Nanobody design against a DUF5615 domain-containing protein

Target sequence: MKFVVDAQLPPSLADWLKTQGFDADHVSSLLSLDASDDDIWRLARTERRIIVTKDRDFALWASDRREGPQVVWLRIGNATTRSLLIWLTPKWPLIQDRLNEGVHLIEVRA

Starting nanobody, numbered sequentially along the chain: QVQLQESGGGLVQPGGSLRLSCAASGFISSNTVMSWVRQAPGEGREWVSSINESLGIIWYADSVKGRFTIARDNVKNTLYLLMDSLKSDDTAVYYCAKLAGVSNVNSAAYWGQGTQVTVSS

Predicted complex (target, then binder):
């Protein structure tokens, strides 16, 4: 599985995904700093990357059947990188299993 | 063994809303993944949405995301499906279920009896 981590999330999340054995990049390493959500969507679709985001708009865009990338929507407020990873780590096995089953939208609430 | 009972179905016009409930007769851990599944006349079962309340993880089928919301009330031992912007394609019997996986309808451990939702002008 390949991932792109959205600008609102820390680059360390992409690094953490790499330690889990995935191909993952933060959007800052793939696109310009002023890249739009549209640019991120097209990149993810073209390169077959799963989008990890805090942005509700990606959840709506993934509402089309099989036309878009899979989305993991993290509904966490402002958090340190440490708090984010502590919060996400115990949830990740269930998230990963469903991404492997082809689920297109996974919402994770705080 | 847990028994599940769905309610809240009915006849509604397109664009309308319904809230489905699923009452459980026994203990279901908040860590148990609970699901909604629907079956239209003459069709196979379609997974709709699932929730792990303990972890706060929710999964939606593409056909319903942005329109449906799953929720669980552990105090009332009740699973909900809030359906907005209903379309004729949403007409089905809706079941709550415990699936072995999140979205694999062939792996159900428990099913309710279902509640009919009809979306018709």
């Amino acid at each position: 599985m390949k991932f792109v981590v959205d600008a609102q999330l820390p680059p360390s999340l992409a690094d953490w995904l790499k330690t889990q054995g995935f191909d993952a990049d933060h959007v800052s390493s793939l696109l310009s700093l002023d890249a739009s959500d549209d640019d991120i969507w097209r990149l993810a679709r073209t390169e077959r990357r799963i989008i990890v985001t805090k942005d509700r708009d990606f959840a709506l865009w993934a509402s089309d059947r099989r036309e878009g990338p899979q989305v993991v929507w993290l509904r966490i407020g402002n958090a340190t990188t440490r708090s984010l990873l502590i919060w996400l780590t115990p949830k990740w096995p269930l998230i990963q299993d469903r991404l492997n089953e082809g689920v297109h939208l996974i919402e994770v609430r705080a | 063994q847990v028994q599940l009972q769905e309610s809240g179905g009915g006849l509604v016009q397109p664009g309308g809303s319904l809230r489905l409930s699923c009452a459980a007769s026994g203990f279901i851990s908040s860590n148990t993944v609970m699901s909604w599944v629907r079956q239209a006349p003459g069709e196979g079962r379609e997974w709709v949405s699932s929730i792990n309340e303990s972890l706060g993880i929710i999964w939606y089928a593409d056909s319903v995301k942005g329109r449906f919301t799953i929720a669980r009330d552990n105090v009332k031992n009740t699973l909900y499906l809030l359906m907005d912007s209903l379309k004729s394609d949403d007409t089905a019997v809706y079941y709550c279920a415990k699936l072995a996986g999140v979205s694999n309808v062939n792996s159900a451990a428990y099913w309710g009896q279902g509640t009919q939702v009809t979306v018709s002008s």

All structures here were modelled, so every effect on binding is a prediction rather than a measurement.

1. The first mutant was I51->W + I57->E, both in the nanobody's CDR2. I51 only grazed target R109, while I57 rested against K91, L94 and I95 on a target helix. The pair was predicted to weaken binding greatly, and the starting design remained the reference. No reliable binding pose emerged. A carboxylate probably suited that largely nonpolar patch poorly, though the bulky tryptophan may also have contributed.

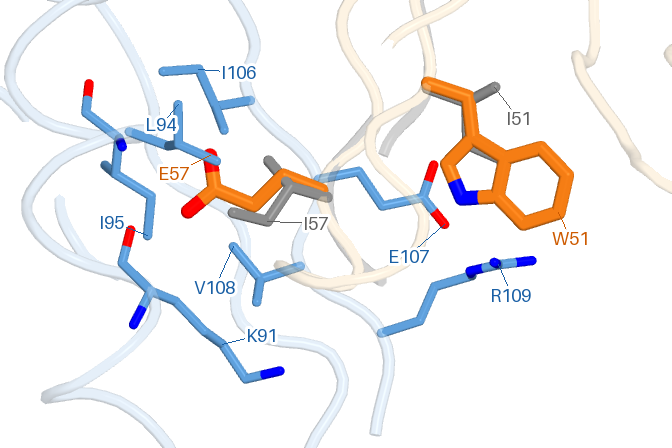
I51->W + I57->E overlaid on the reference pose near target K91, L94, I95 and R109, with old side chains gray, new ones orange and target residues blue. Here and below, any dashes link polar atoms that lie close in one sampled model; some don't hold up in repeat predictions, and the text doesn't count them.

2. I57->Q + V102->H replaced the same helix-facing isoleucine and a CDR3 valine that lay against target R98. Predicted binding fell sharply. The mutant could not be placed with confidence. Glutamine is uncharged, so polarity alone may have been a problem at position 57, although its effect was not separated from the histidine's.

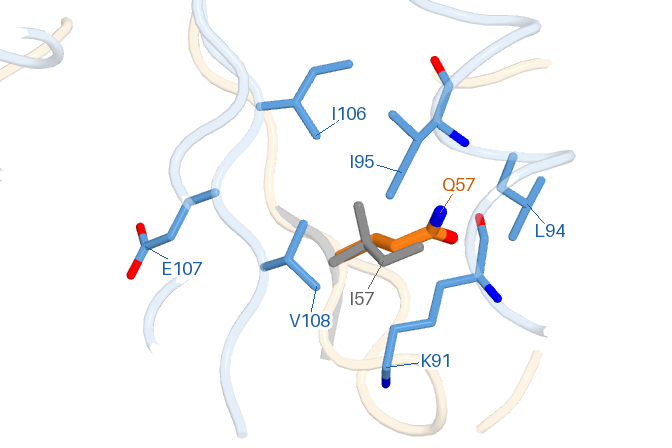
I57->Q overlaid on the reference pose near target K91, L94 and I95.

3. In E53->W + V102->F, aromatic residues replaced a CDR2 glutamate salt-bridged to target R109 and the valine touching target R98. This was predicted to strengthen binding, and the mutant became the reference. Neither new residue held a steady target contact. Elsewhere, binder Y60, D62 and the I70 backbone gained hydrogen bonds to target E107, H104 and R109 respectively. Binder W47 lost target V103, and binder W59 lost target L94 and I106. The interface may have settled differently, but neither change could be credited alone.

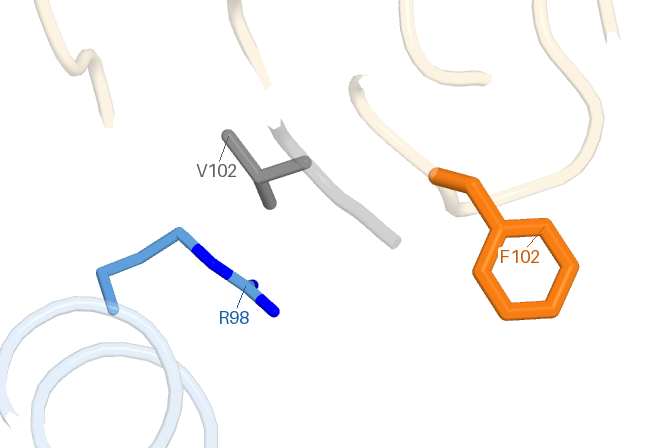
V102->F beside target R98.

4. I57->W enlarged the side chain that sat against target K91, L94 and I95. It was predicted to weaken binding severely. No dependable complex was found, suggesting that hydrophobicity was not enough and that the indole was too large for the space beside the helix.

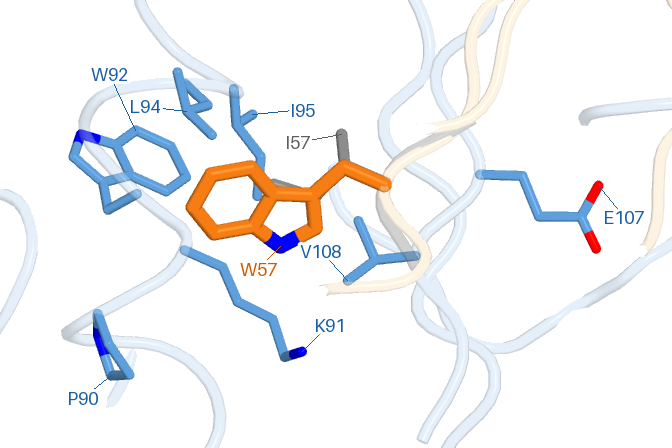
I57->W overlaid on the reference pose near target K91, L94 and I95.

5. W59->Y altered the CDR2 tryptophan that leaned on target R98 and V103. Modelled binding was far weaker. The pose became uncertain. Tyrosine's smaller, more polar ring probably could not replace the broad indole face against the arginine and valine side chains.

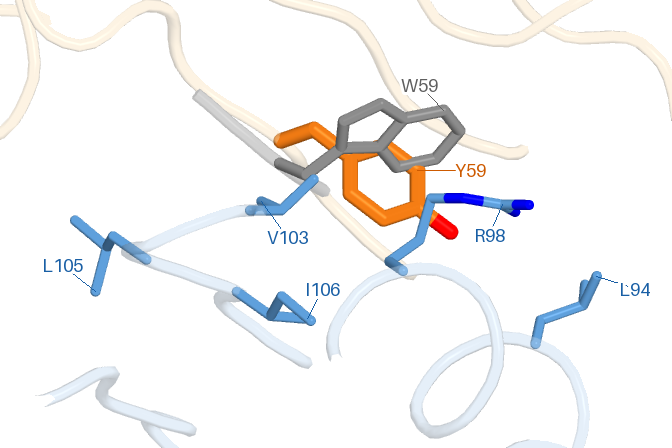
W59->Y among target L94, R98, V103 and I106.

6. G56->E + I57->W changed a glycine whose backbone hydrogen-bonded to that of target R109, together with the isoleucine on the target helix. The prediction was a large loss of binding. Again there was no trustworthy pose. I57->W had been enough for this in mutant 4, so the result said little about the glutamate.

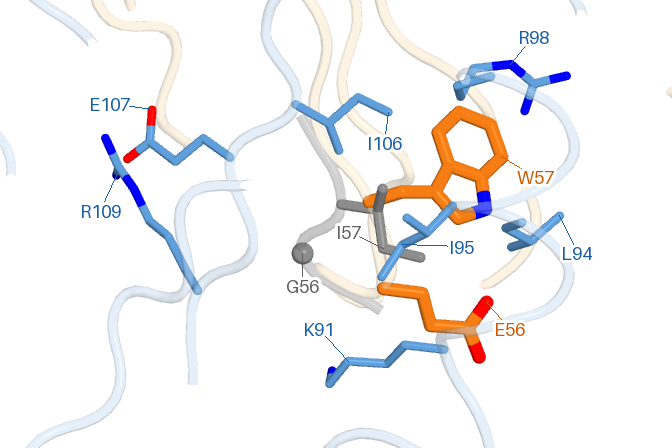
G56->E + I57->W overlaid on the reference pose near target L94, I95 and R109.

7. Next came I58->K + S103->P. Binder I58 paired its backbone with target strand residue E107 and lay against target E107 and R109, while S103 in CDR3 merely brushed target E101. Together the changes were predicted to weaken binding greatly. New contacts could not be assigned reliably. Lysine may have been repelled by target R109, or proline may have distorted CDR3.

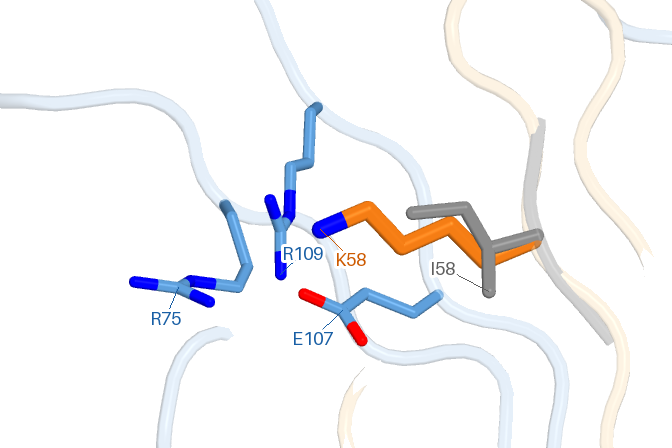
I58->K overlaid on the reference pose near target R75, E107 and R109.

8. L55->I + A108->L combined changes in CDR2 and CDR3. Binder L55 made a backbone hydrogen bond to target K91 and touched target L94, whereas binder A108 had no lasting target contact. Predicted binding was essentially unchanged, and the reference was kept. I55 preserved the leucine's contacts and L108 stayed uninvolved, which probably explained the tolerance.

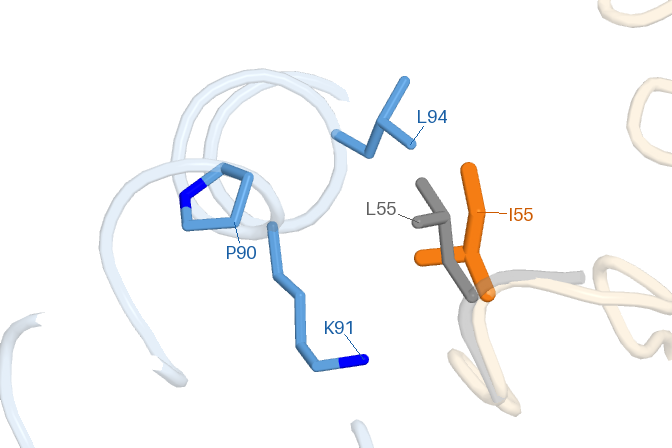
L55->I beside target P90, K91 and L94.

9. L55->V + G56->A shortened the leucine next to target K91 and L94 and added a methyl group to the glycine bonded to target R109. The mutant was predicted to bind more weakly. The backbone hydrogen bonds survived and A56 now touched target R109, but V55 no longer reached target L94. The cost may have come from that lost packing or from giving up glycine's backbone freedom.

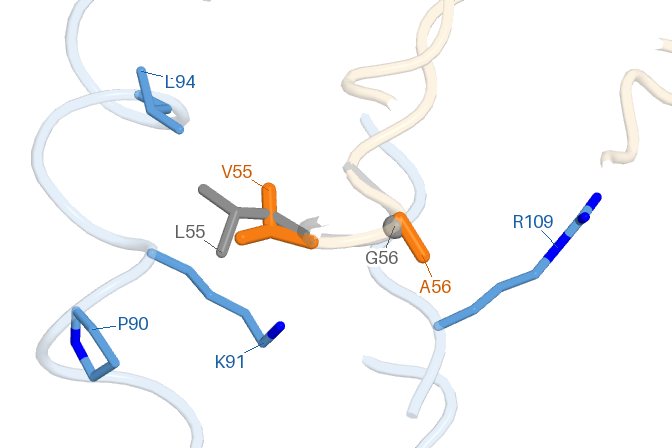
L55->V + G56->A with target K91, L94 and R109.

10. L55->I + I57->L swapped isomers where binder L55 met target K91 and L94 and binder I57 met target K91, L94 and I95. The swap was predicted to weaken binding. I55 kept the old contacts, but L57 traded target K91 and I95 for I106 while retaining L94. Since L55->I had been tolerated in mutant 8, the altered branching at position 57 was the likelier cause.

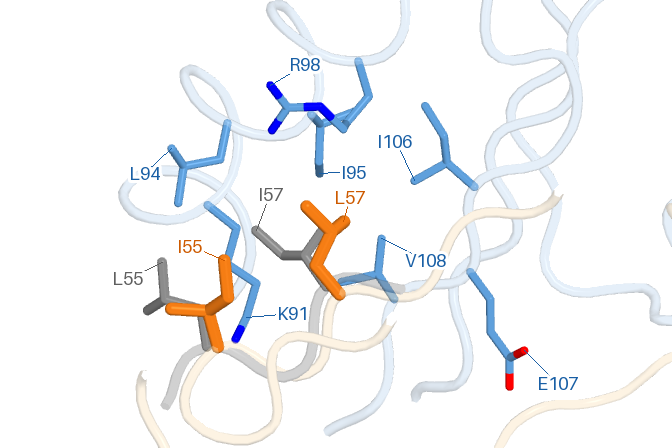
L55->I + I57->L with target K91, L94, I95 and I106.

11. I58->M changed the residue that was backbone-paired with target E107 and rested across target E107 and R109. It was predicted to strengthen binding greatly, and this mutant became the reference. M58 kept the same contacts, binder W59 regained target L94, and binder I70 lost its hydrogen bond to target R109. These shifts did not clearly explain so large a gain. Flexible, unbranched methionine may have fitted the strand surface better, without bringing lysine's charge.

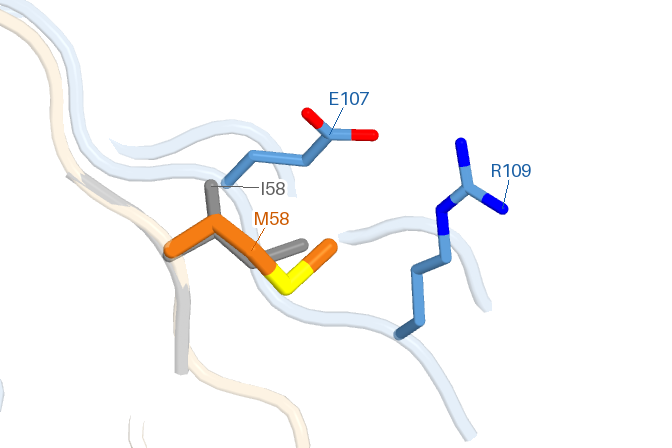
I58->M beside target E107 and R109.

12. S107->T added a methyl group to a CDR3 serine that had no stable contact with the target. Computed binding stayed about level, and the change was not kept. The threonine likewise did not engage the target, so it probably had little to influence.

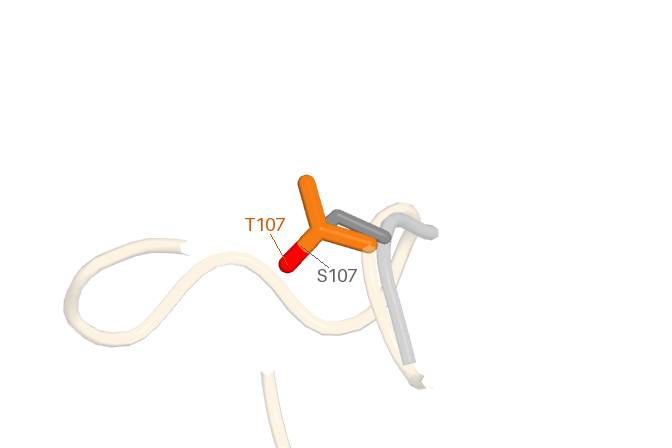
S107->T, with no target residue close enough to draw.

13. A109->D put a negative charge at another CDR3 position lacking a steady target partner. No appreciable effect on binding was predicted, so the reference stood. The aspartate found no partner either and presumably faced solvent.

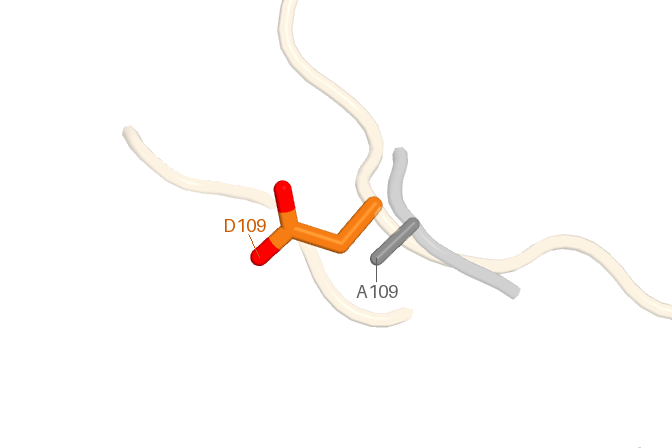
A109->D, with no target residue near enough to show.

14. L55->T + W59->V replaced the leucine whose backbone bonded to target K91 and the tryptophan covering target L94, R98 and V103. Binding was predicted to weaken drastically. No convincing pose remained. Loss of the large ring was a plausible cause, in line with mutant 5, though the polar threonine may have added to it.

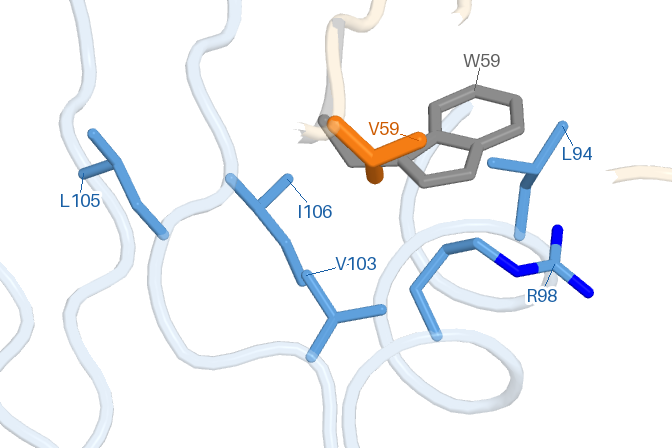
W59->V overlaid on the reference pose near target L94, R98 and V103.

15. I57->L + W59->Y altered the isoleucine against target K91, L94 and I95 and the tryptophan against target L94, R98 and V103. Predicted binding dropped far below that of the reference. The complex could not be modelled with confidence. Both changes had appeared in weaker mutants, and W59->Y alone had caused a large predicted loss, so these positions seemed to need a particular shape as well as similar chemistry.

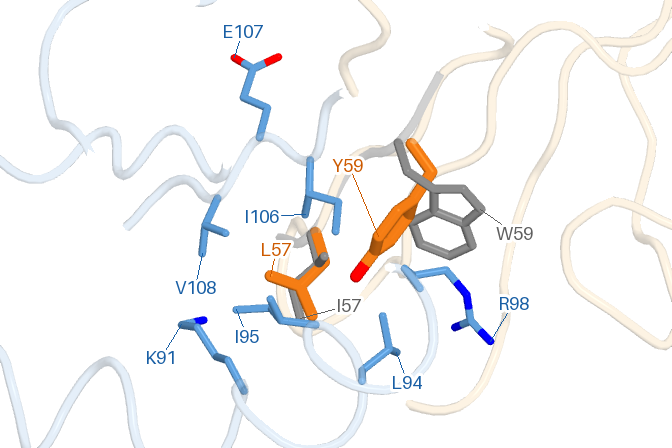
I57->L + W59->Y overlaid on the reference pose near target K91, L94, I95 and R98.

16. N31->D + W53->E changed a CDR1 asparagine and returned position 53 to its starting residue. Neither N31 nor W53 consistently touched the target. The pair was predicted to strengthen binding and was carried forward. E53 made a salt bridge and a backbone hydrogen bond to target R109, while D31 formed no steady contact. Binder L55 regained target L94, binder M58 lost target R109, and target H104 lost its hydrogen bond with binder D62 and its contact with binder K65. The restored charge pair was a likely reason for the gain, although it was not tested apart from N31->D.

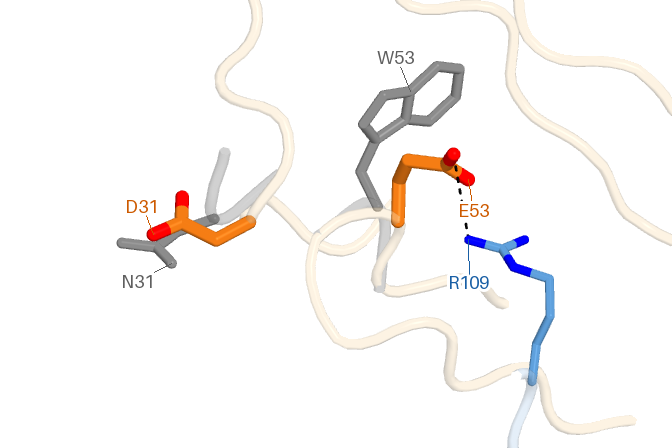
N31->D + W53->E with target R109.

Mutant 16 was the best design overall. It differed from the start by N31->D + I58->M + V102->F, had a confidently modelled interface, and was predicted to bind far more strongly than the starting nanobody.

Final sequence: QVQLQESGGGLVQPGGSLRLSCAASGFISSDTVMSWVRQAPGEGREWVSSINESLGIMWYADSVKGRFTIARDNVKNTLYLLMDSLKSDDTAVYYCAKLAGFSNVNSAAYWGQGTQVTVSS

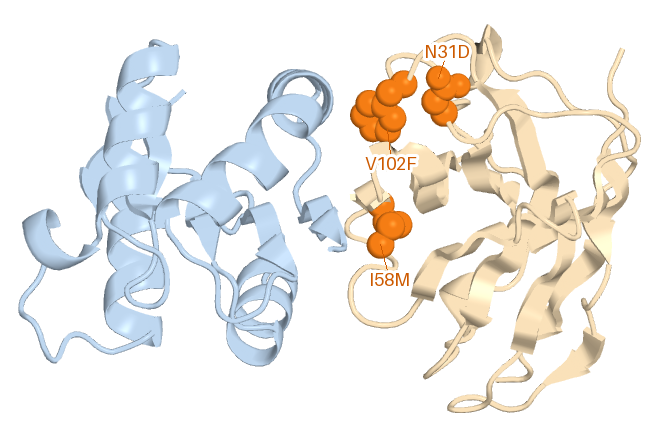
The final complex, with the target pale blue, the binder pale orange and the side chains that differ from the start as orange spheres.

The predictions favored an interface carried by CDR2 and the adjoining framework, with the backbones of binder G56, M58 and Y60 hydrogen-bonded to target strand residues R109, E107 and L105. Beside that pairing, they favored isoleucine at binder position 57 against target K91, L94 and I95, and tryptophan at binder position 59 over target L94, R98, V103 and I106. Flexible, uncharged methionine at binder position 58 gave the clearest single gain, and either leucine or isoleucine at 55 could reach target L94. The best design also had binder E53 paired with target R109 and binder F102 against target R98, E101 and V103, though neither was tested alone.

The predictions argued against polar, oversized or differently branched side chains at binder position 57 and smaller ones at 59. Shorter residues at 55, replacements for G56, lysine at 58 and proline at 103 appeared only in combinations predicted to bind more weakly, so the case against each was less certain. Changes at binder positions 107 to 109, which did not engage the target, offered no predicted benefit.